Designing a minibinder against a bacterial HTH-type transcriptional regulator

A surface rich in aromatic and aliphatic side chains, with polar and charged groups among them, poses a problem of both shape and solvation. A binder has to cover the nonpolar parts closely while making up for the water it strips from the polar ones. The site considered here, on a bacterial HTH-type (helix-turn-helix) transcriptional regulator, is such a surface, and a 68-residue minibinder meets it with two helices.

Target sequence: MSDVQEYHDLLKEAEDVVVSALADTMDLYGVTPSVGRLYGMLYFMDEPVTLDQMSEELGMSKPTMSTSIRSLQNIDMVHKVWKKGVRKDLYEAEKDFSKSFFSFFCKKWQREISVNLEAIEEAENKLQILLNDENVPEEITVKAKRNLAQITESKQYYYFLKKVVKVFDDRRIIDILNEELAKE

Starting binder sequence: SKKREQAVKNLKRLKLQMQMQVAAMKQRLSDVESDPGGDESEADDLQLEIMMFAIGIEVLKLLIKILQ

All structures and binding changes described here are predictions from a computational model, not experimental observations. Each trial makes a mutation in the current lead, the best design so far, and is compared with it. The starting binder is the first lead.

1. Is the predicted effect of N10Y on affinity positive, negative, or null? Strongly negative. In the starting binder, N10 lies in helix 1 against target F160. With tyrosine there, the model cannot place the binder reliably, so there are no new contacts to explain the loss. The larger side chain may be hard to accommodate in this particular design, and the mutation is dropped.

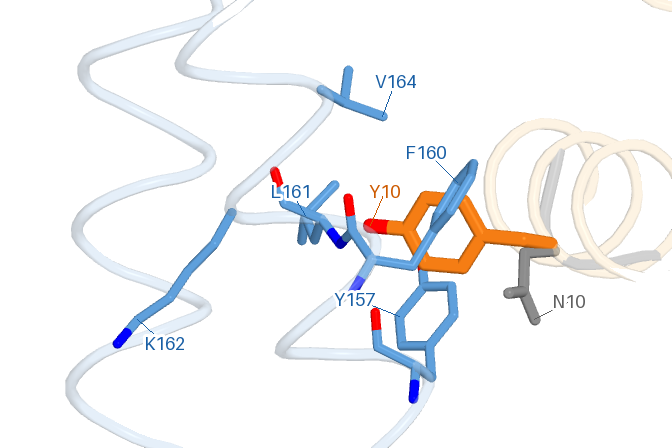
N10Y is laid onto the earlier design's pose, with the old side chain in gray, the new one in orange, and target residues including Y157, F160 and L161 in blue. In every panel, a dashed line is a polar contact in that particular model; the text follows the consensus of the predictions, so the two can differ.

2. Would L11M make the binder better? Probably not; it looks worse in the model. Binder L11, in helix 1, also rests on target F160, and the methionine variant yields no trustworthy bound structure. Methionine is nonpolar too, but longer and more flexible, so the compact, branched shape of leucine may be what suits this spot. The current lead keeps L11.

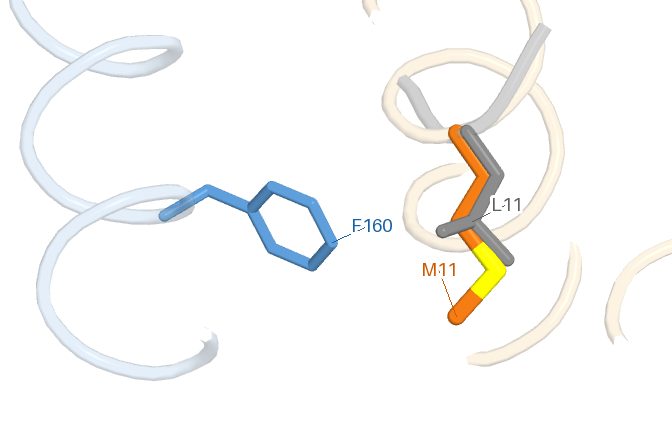
L11M is shown beside target F160.

3. Is L11W expected to strengthen binding to the target? No, predicted binding gets much weaker. The leucine that meets target F160 gives way to a bulky indole, and the binder's placement is again uncertain. Read alongside the methionine result, this suggests that fit matters more than added nonpolar surface at position 11. The starting binder remains the current lead.

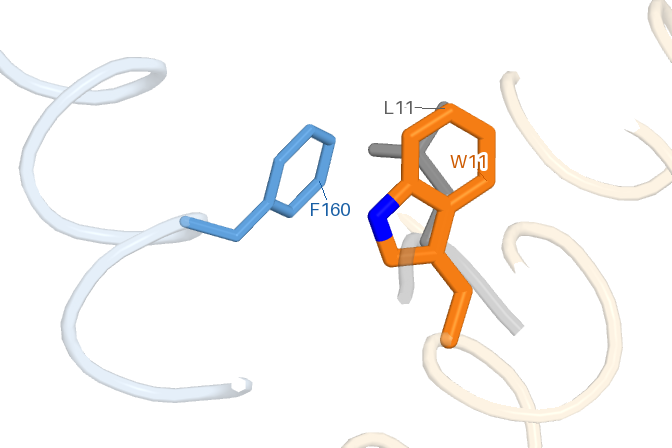
L11W is shown with target F160.

4. Does L62W have a positive, negative, or null effect on computed affinity? Null, or close to it. Binder L62, toward the end of helix 2, touches target L177, and tryptophan does the same. The larger ring gains no further partner, which may be why it brings no benefit. L62 stays.

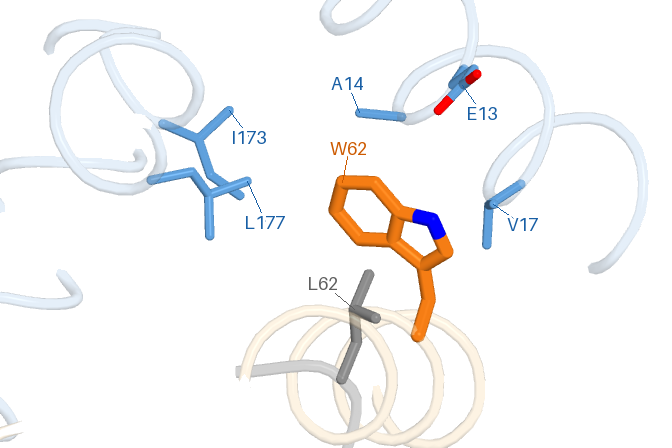
L62W is shown with target E13, A14, V17, I173 and L177.

5. Would A54L improve the binder? Probably not; the prediction looks unchanged. Binder A54 in helix 2 sits against the ring of target Y29, and leucine keeps that contact without adding another. There seems to be room for a larger aliphatic group but little reward for it, so the current lead retains alanine.

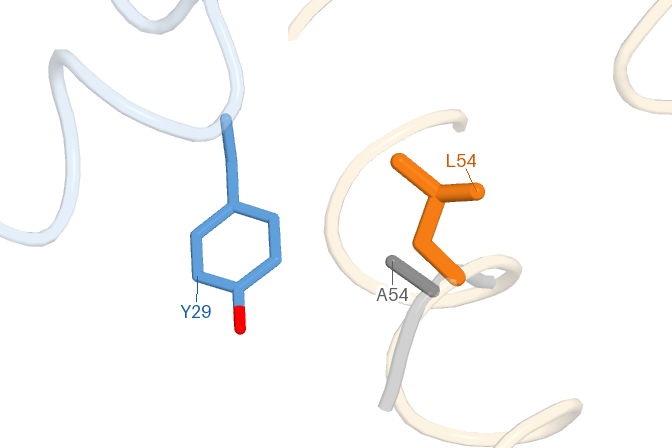
A54L is shown next to target Y29.

6. Does L14F strengthen the modelled binding? Yes, it does. Binder L14 in helix 1 contacts target W109 and L161. Phenylalanine keeps both, reaches target F105, and makes a backbone hydrogen bond to target Y157. A broad, flat ring plausibly fills this aromatic pocket better than leucine can. Nearby, binder A7 now meets target F160, and binder Q17 and M18 meet target W109. The gain comes despite losses on helix 2, where M52 and F53 leave target F105 and E49 loses its salt bridge to target K108. The L14F variant becomes the current lead.

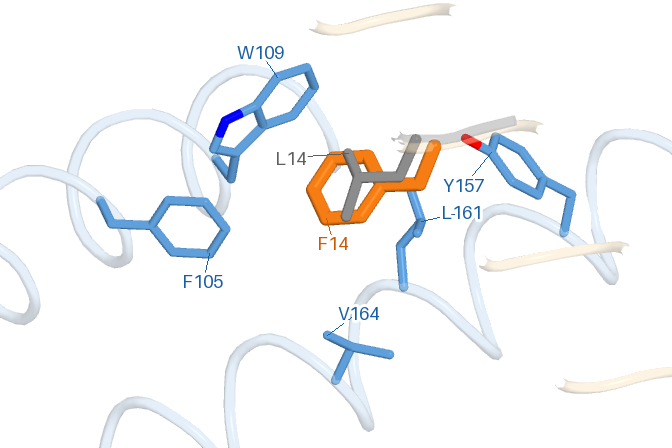
L14F is shown among target F105, W109, Y157, L161 and V164.

7. Is the effect of E49Q on predicted affinity positive, negative, or null? Positive. In the current lead, E49 of helix 2 lies against target F104 with no salt bridge. Glutamine holds the same contact, while binder D45 settles against target S71. A neutral amide may cost less than an unpaired carboxylate to place beside a nonpolar ring, though any such advantage could depend on the surrounding charges. E49Q is carried forward, giving L14F/E49Q.

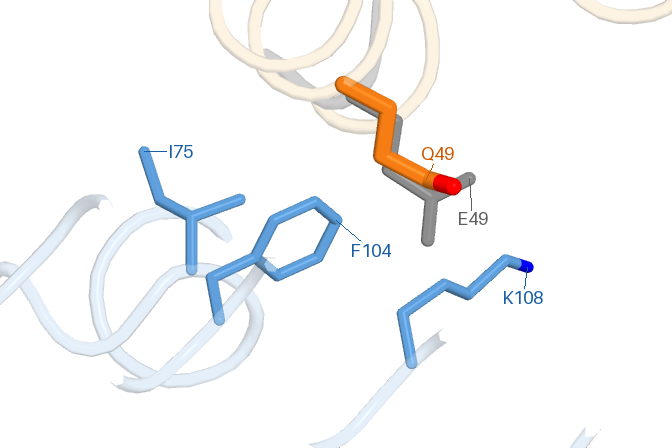
E49Q is shown with target I75, F104 and K108.

8. Would D44I make the binder better? Probably, yes, according to the model. Binder D44 in helix 2 forms a hydrogen bond to T32 in a target loop. Isoleucine gives up that bond and instead nestles against target V35 and S71. Binder Q47 picks up hydrogen bonds to the backbone and side chain of target T32, and binder M51 gains contact with target M26. The likely benefit is added nonpolar burial while the threonine still has a polar partner. The current lead is now L14F/D44I/E49Q.

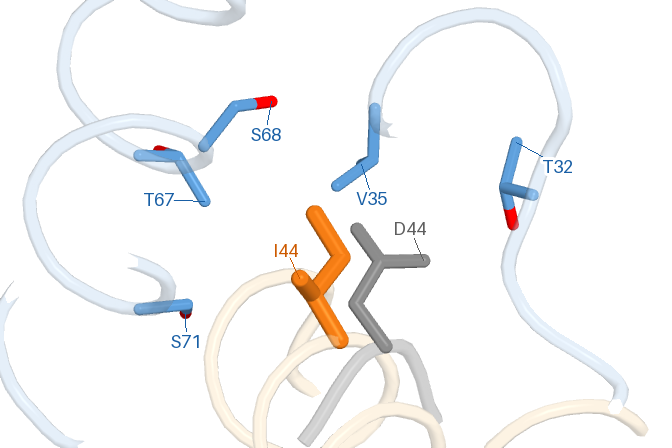
D44I is shown with target T32, V35, T67, S68 and S71.

9. Does Q49E strengthen binding in the model? No, predicted binding stays about the same. Either side chain at binder position 49 lies against target F104. This reverses the mutation that helps in trial 7, and the contacts do not explain why the reversal costs so little. One possibility is that a negative charge is easier to tolerate once nearby binder D44 is gone. The current lead keeps Q49.

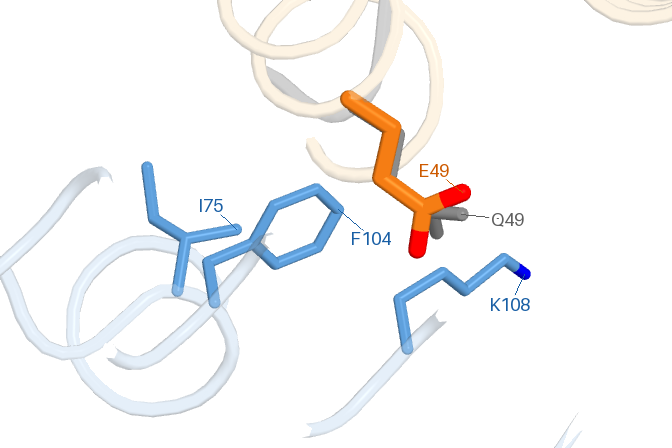
Q49E is shown with target I75, F104 and K108.

10. Is L60I predicted to have a positive, negative, or null effect on affinity? Essentially null. Binder L60 in helix 2 only grazes target F168, whereas isoleucine makes fuller contact with it. Moving the branch point alters the local fit, but apparently too little to matter. The mutation is not kept.

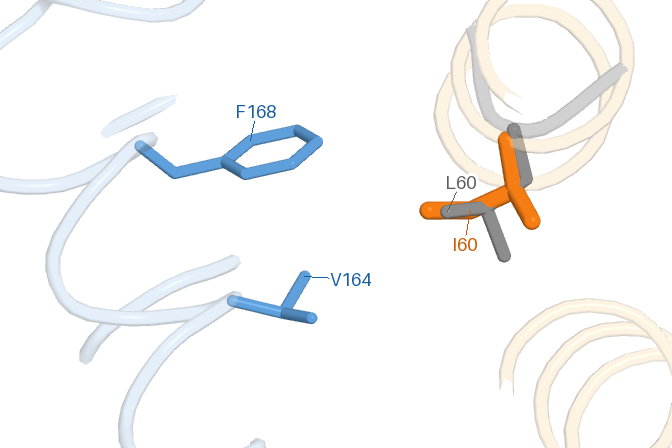
L60I is shown near target V164 and F168.

11. Would S41G give a better binder? Probably not; it looks much the same in the model. Binder S41, early in helix 2, has only glancing contact with target T67 and S71, as does glycine. The serine hydroxyl seems to contribute little at this edge of the interface. S41 remains in the current lead.

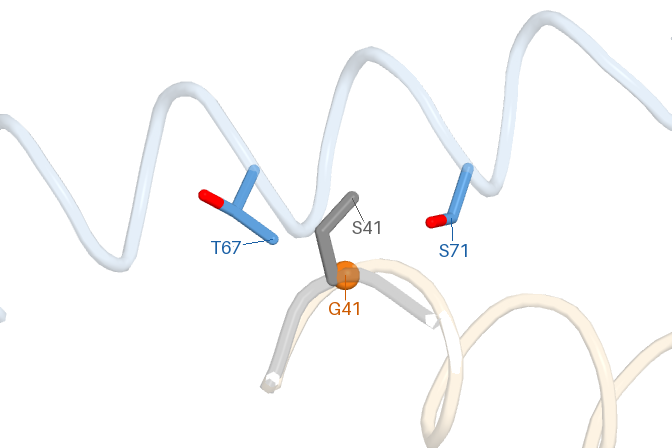
S41G is shown near target T67 and S71.

12. Does N10Y, now made in L14F/D44I/E49Q, strengthen predicted binding? No, it stays about the same. Binder N10 here contacts target Y157 and F160. Tyrosine keeps these, touches target Q156 and forms a hydrogen bond to target E153, but these additions may only repay the cost of ordering and desolvating it. The contrast with trial 1 shows how much a mutation's effect can depend on the rest of the binder, although no variant isolates which intervening change makes tyrosine tolerable. N10 stays.

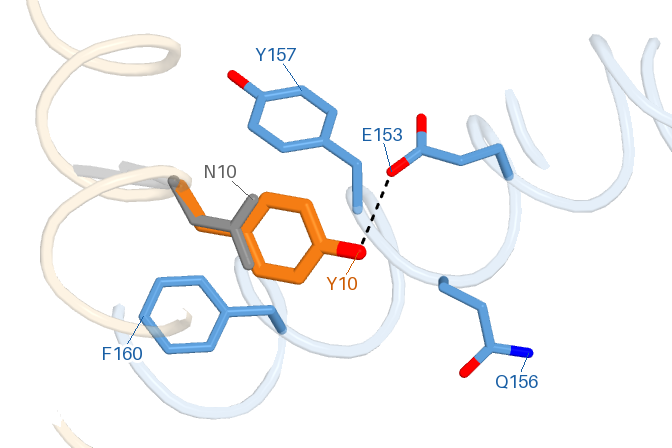
N10Y is shown with target E153, Q156, Y157 and F160.

13. In the current lead, is the effect of L11M on computed affinity positive, negative, or null? Negative. Methionine meets target F160 as leucine does, and binder L63 even gains contact with target F168, so the contacts do not account for the loss. The result agrees with trial 2 and may reflect the cost of holding a more flexible side chain still. L11 is retained.

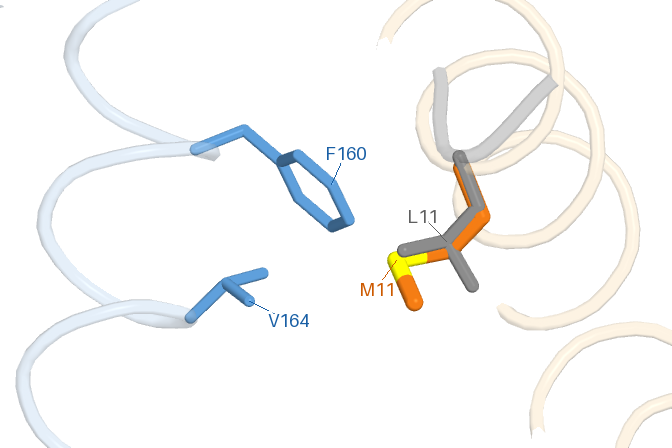
L11M is shown with target F160 and V164.

14. Would L48A make the binder better? Probably not; it is predicted to be worse. Binder L48 in helix 2 fits among target V31, S71, L72 and I75, and alanine reaches only I75. Shortening the side chain probably leaves a largely nonpolar pocket underfilled, and a new contact between binder I44 and target S68 does not compensate. The current lead is unchanged.

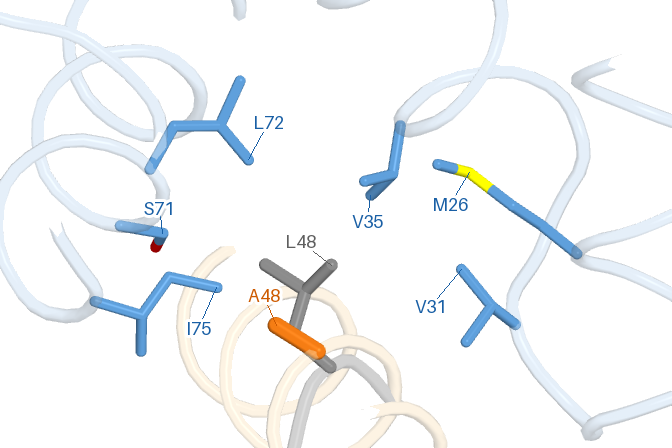
L48A is shown among target M26, V31, V35, S71, L72 and I75.

15. Is F14L expected to strengthen binding? No, modelled binding gets weaker. Leucine still touches target W109 and L161, but loses target F105 and the backbone hydrogen bond to target Y157. Elsewhere on helix 1, binder A7 leaves target F160, binder Q17 leaves target W109, and binder R13 loses a salt bridge to target E153. Binder M52 and F53 regain target F105 and binder L48 reaches target V35, without making up the difference. This mirrors trial 6 and suggests that the ring helps seat helix 1 as a whole. F14 stays.

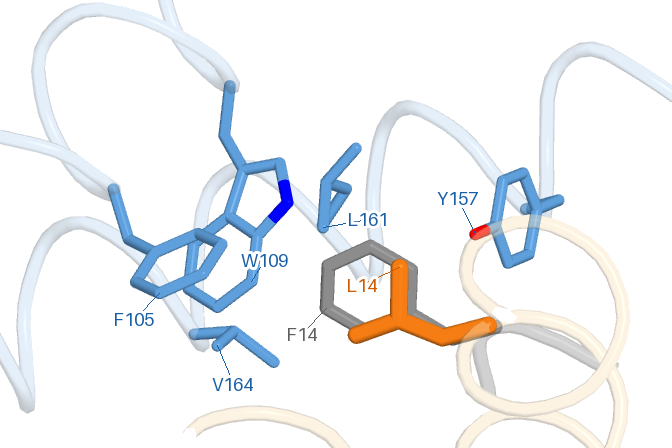
F14L is shown among target F105, W109, Y157, L161 and V164.

16. Is the predicted effect of L48V on affinity positive, negative, or null? Negative. Like alanine, valine keeps target I75 but loses target V31, S71 and L72. Binder E40 gains a hydrogen bond to target T64, and binder I44 and Q47 gain contacts with target T67 and T32 respectively, while binder M52 loses target S100. Both shorter side chains fall behind, which suggests that this pocket needs the reach of leucine. The current lead keeps L48.

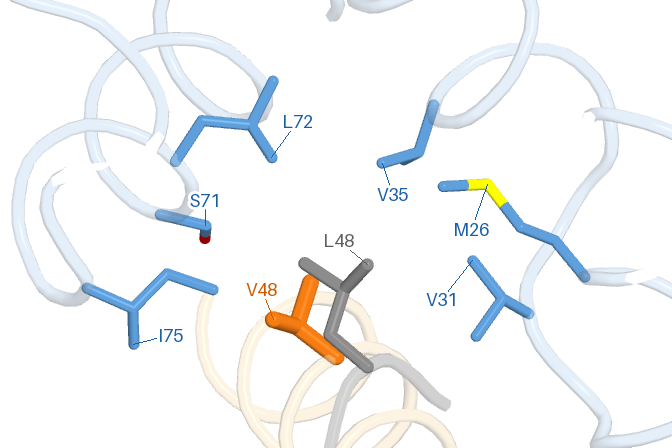
L48V is shown among target M26, V31, V35, S71, L72 and I75.

17. Would M52L improve the binder? Probably not; it looks far worse in the model. Binder M52 in helix 2 extends among target I75, M77, F97, S100, F101 and F104. Of these, leucine holds I75, F101 and F104 but loses M77, F97 and S100. The side chains are similar in volume, so shape is the likely cause: unbranched methionine can thread between aromatic rings where the shorter, forked leucine may not. M52 is retained.

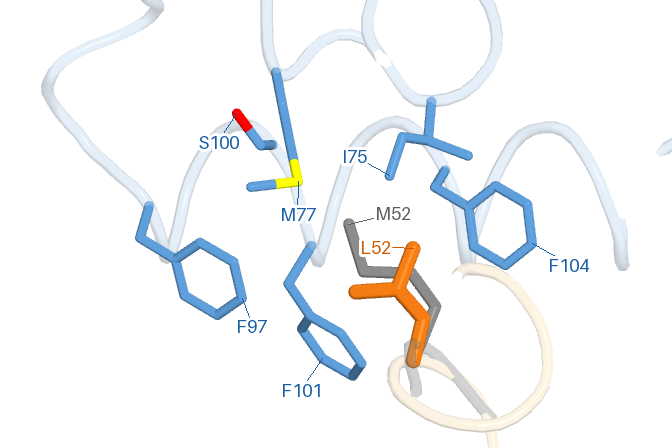
M52L is shown among target I75, M77, F97, S100, F101 and F104.

The best design overall is L14F/D44I/E49Q. It is predicted to bind far better than the starting binder, and its interface is modelled with confidence.

Final binder sequence: SKKREQAVKNLKRFKLQMQMQVAAMKQRLSDVESDPGGDESEAIDLQLQIMMFAIGIEVLKLLIKILQ

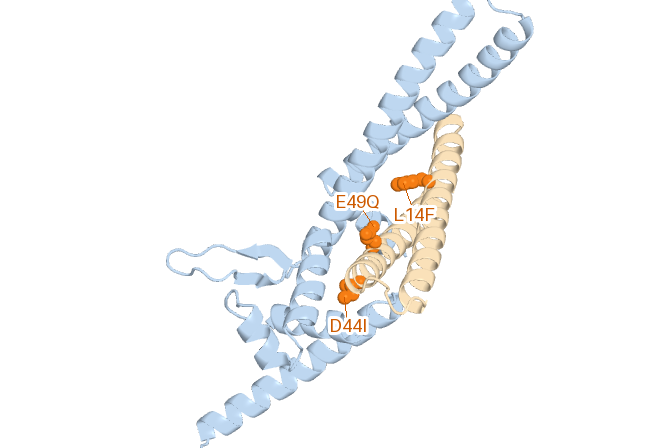
The whole final complex is shown with the target in pale blue, the binder in pale orange, and the side chains changed by L14F/D44I/E49Q as orange spheres.

For this target, the predictions favor nonpolar side chains matched in shape to each pocket. On binder helix 1, that means phenylalanine at position 14, against target F105, W109 and L161, and leucine at position 11, against target F160. On helix 2, it means isoleucine at position 44 beside target V35, leucine at position 48 reaching target V31 and L72, and methionine at position 52 among target F97, F101 and F104. Neutral glutamine at binder position 49 does as well as glutamate or better, depending on the background.

Polar contacts border this core in the model: binder R13, Q17, Q21 and Q47 pair with target E153, Y157, E112 and T32 respectively, and binder D45 with target S71 and N74. No trial tests these directly.

The predictions argue against shortening binder L48, putting leucine at position 14 or 52, leaving aspartate at position 44, or replacing L11 with methionine or tryptophan. Tyrosine at binder position 10 is neutral at best, and the mutations tried at positions 41, 54, 60 and 62 make little difference. Since methionine is favored over leucine at position 52 and leucine over methionine at position 11, each nonpolar side chain is best chosen for the space it has to fill.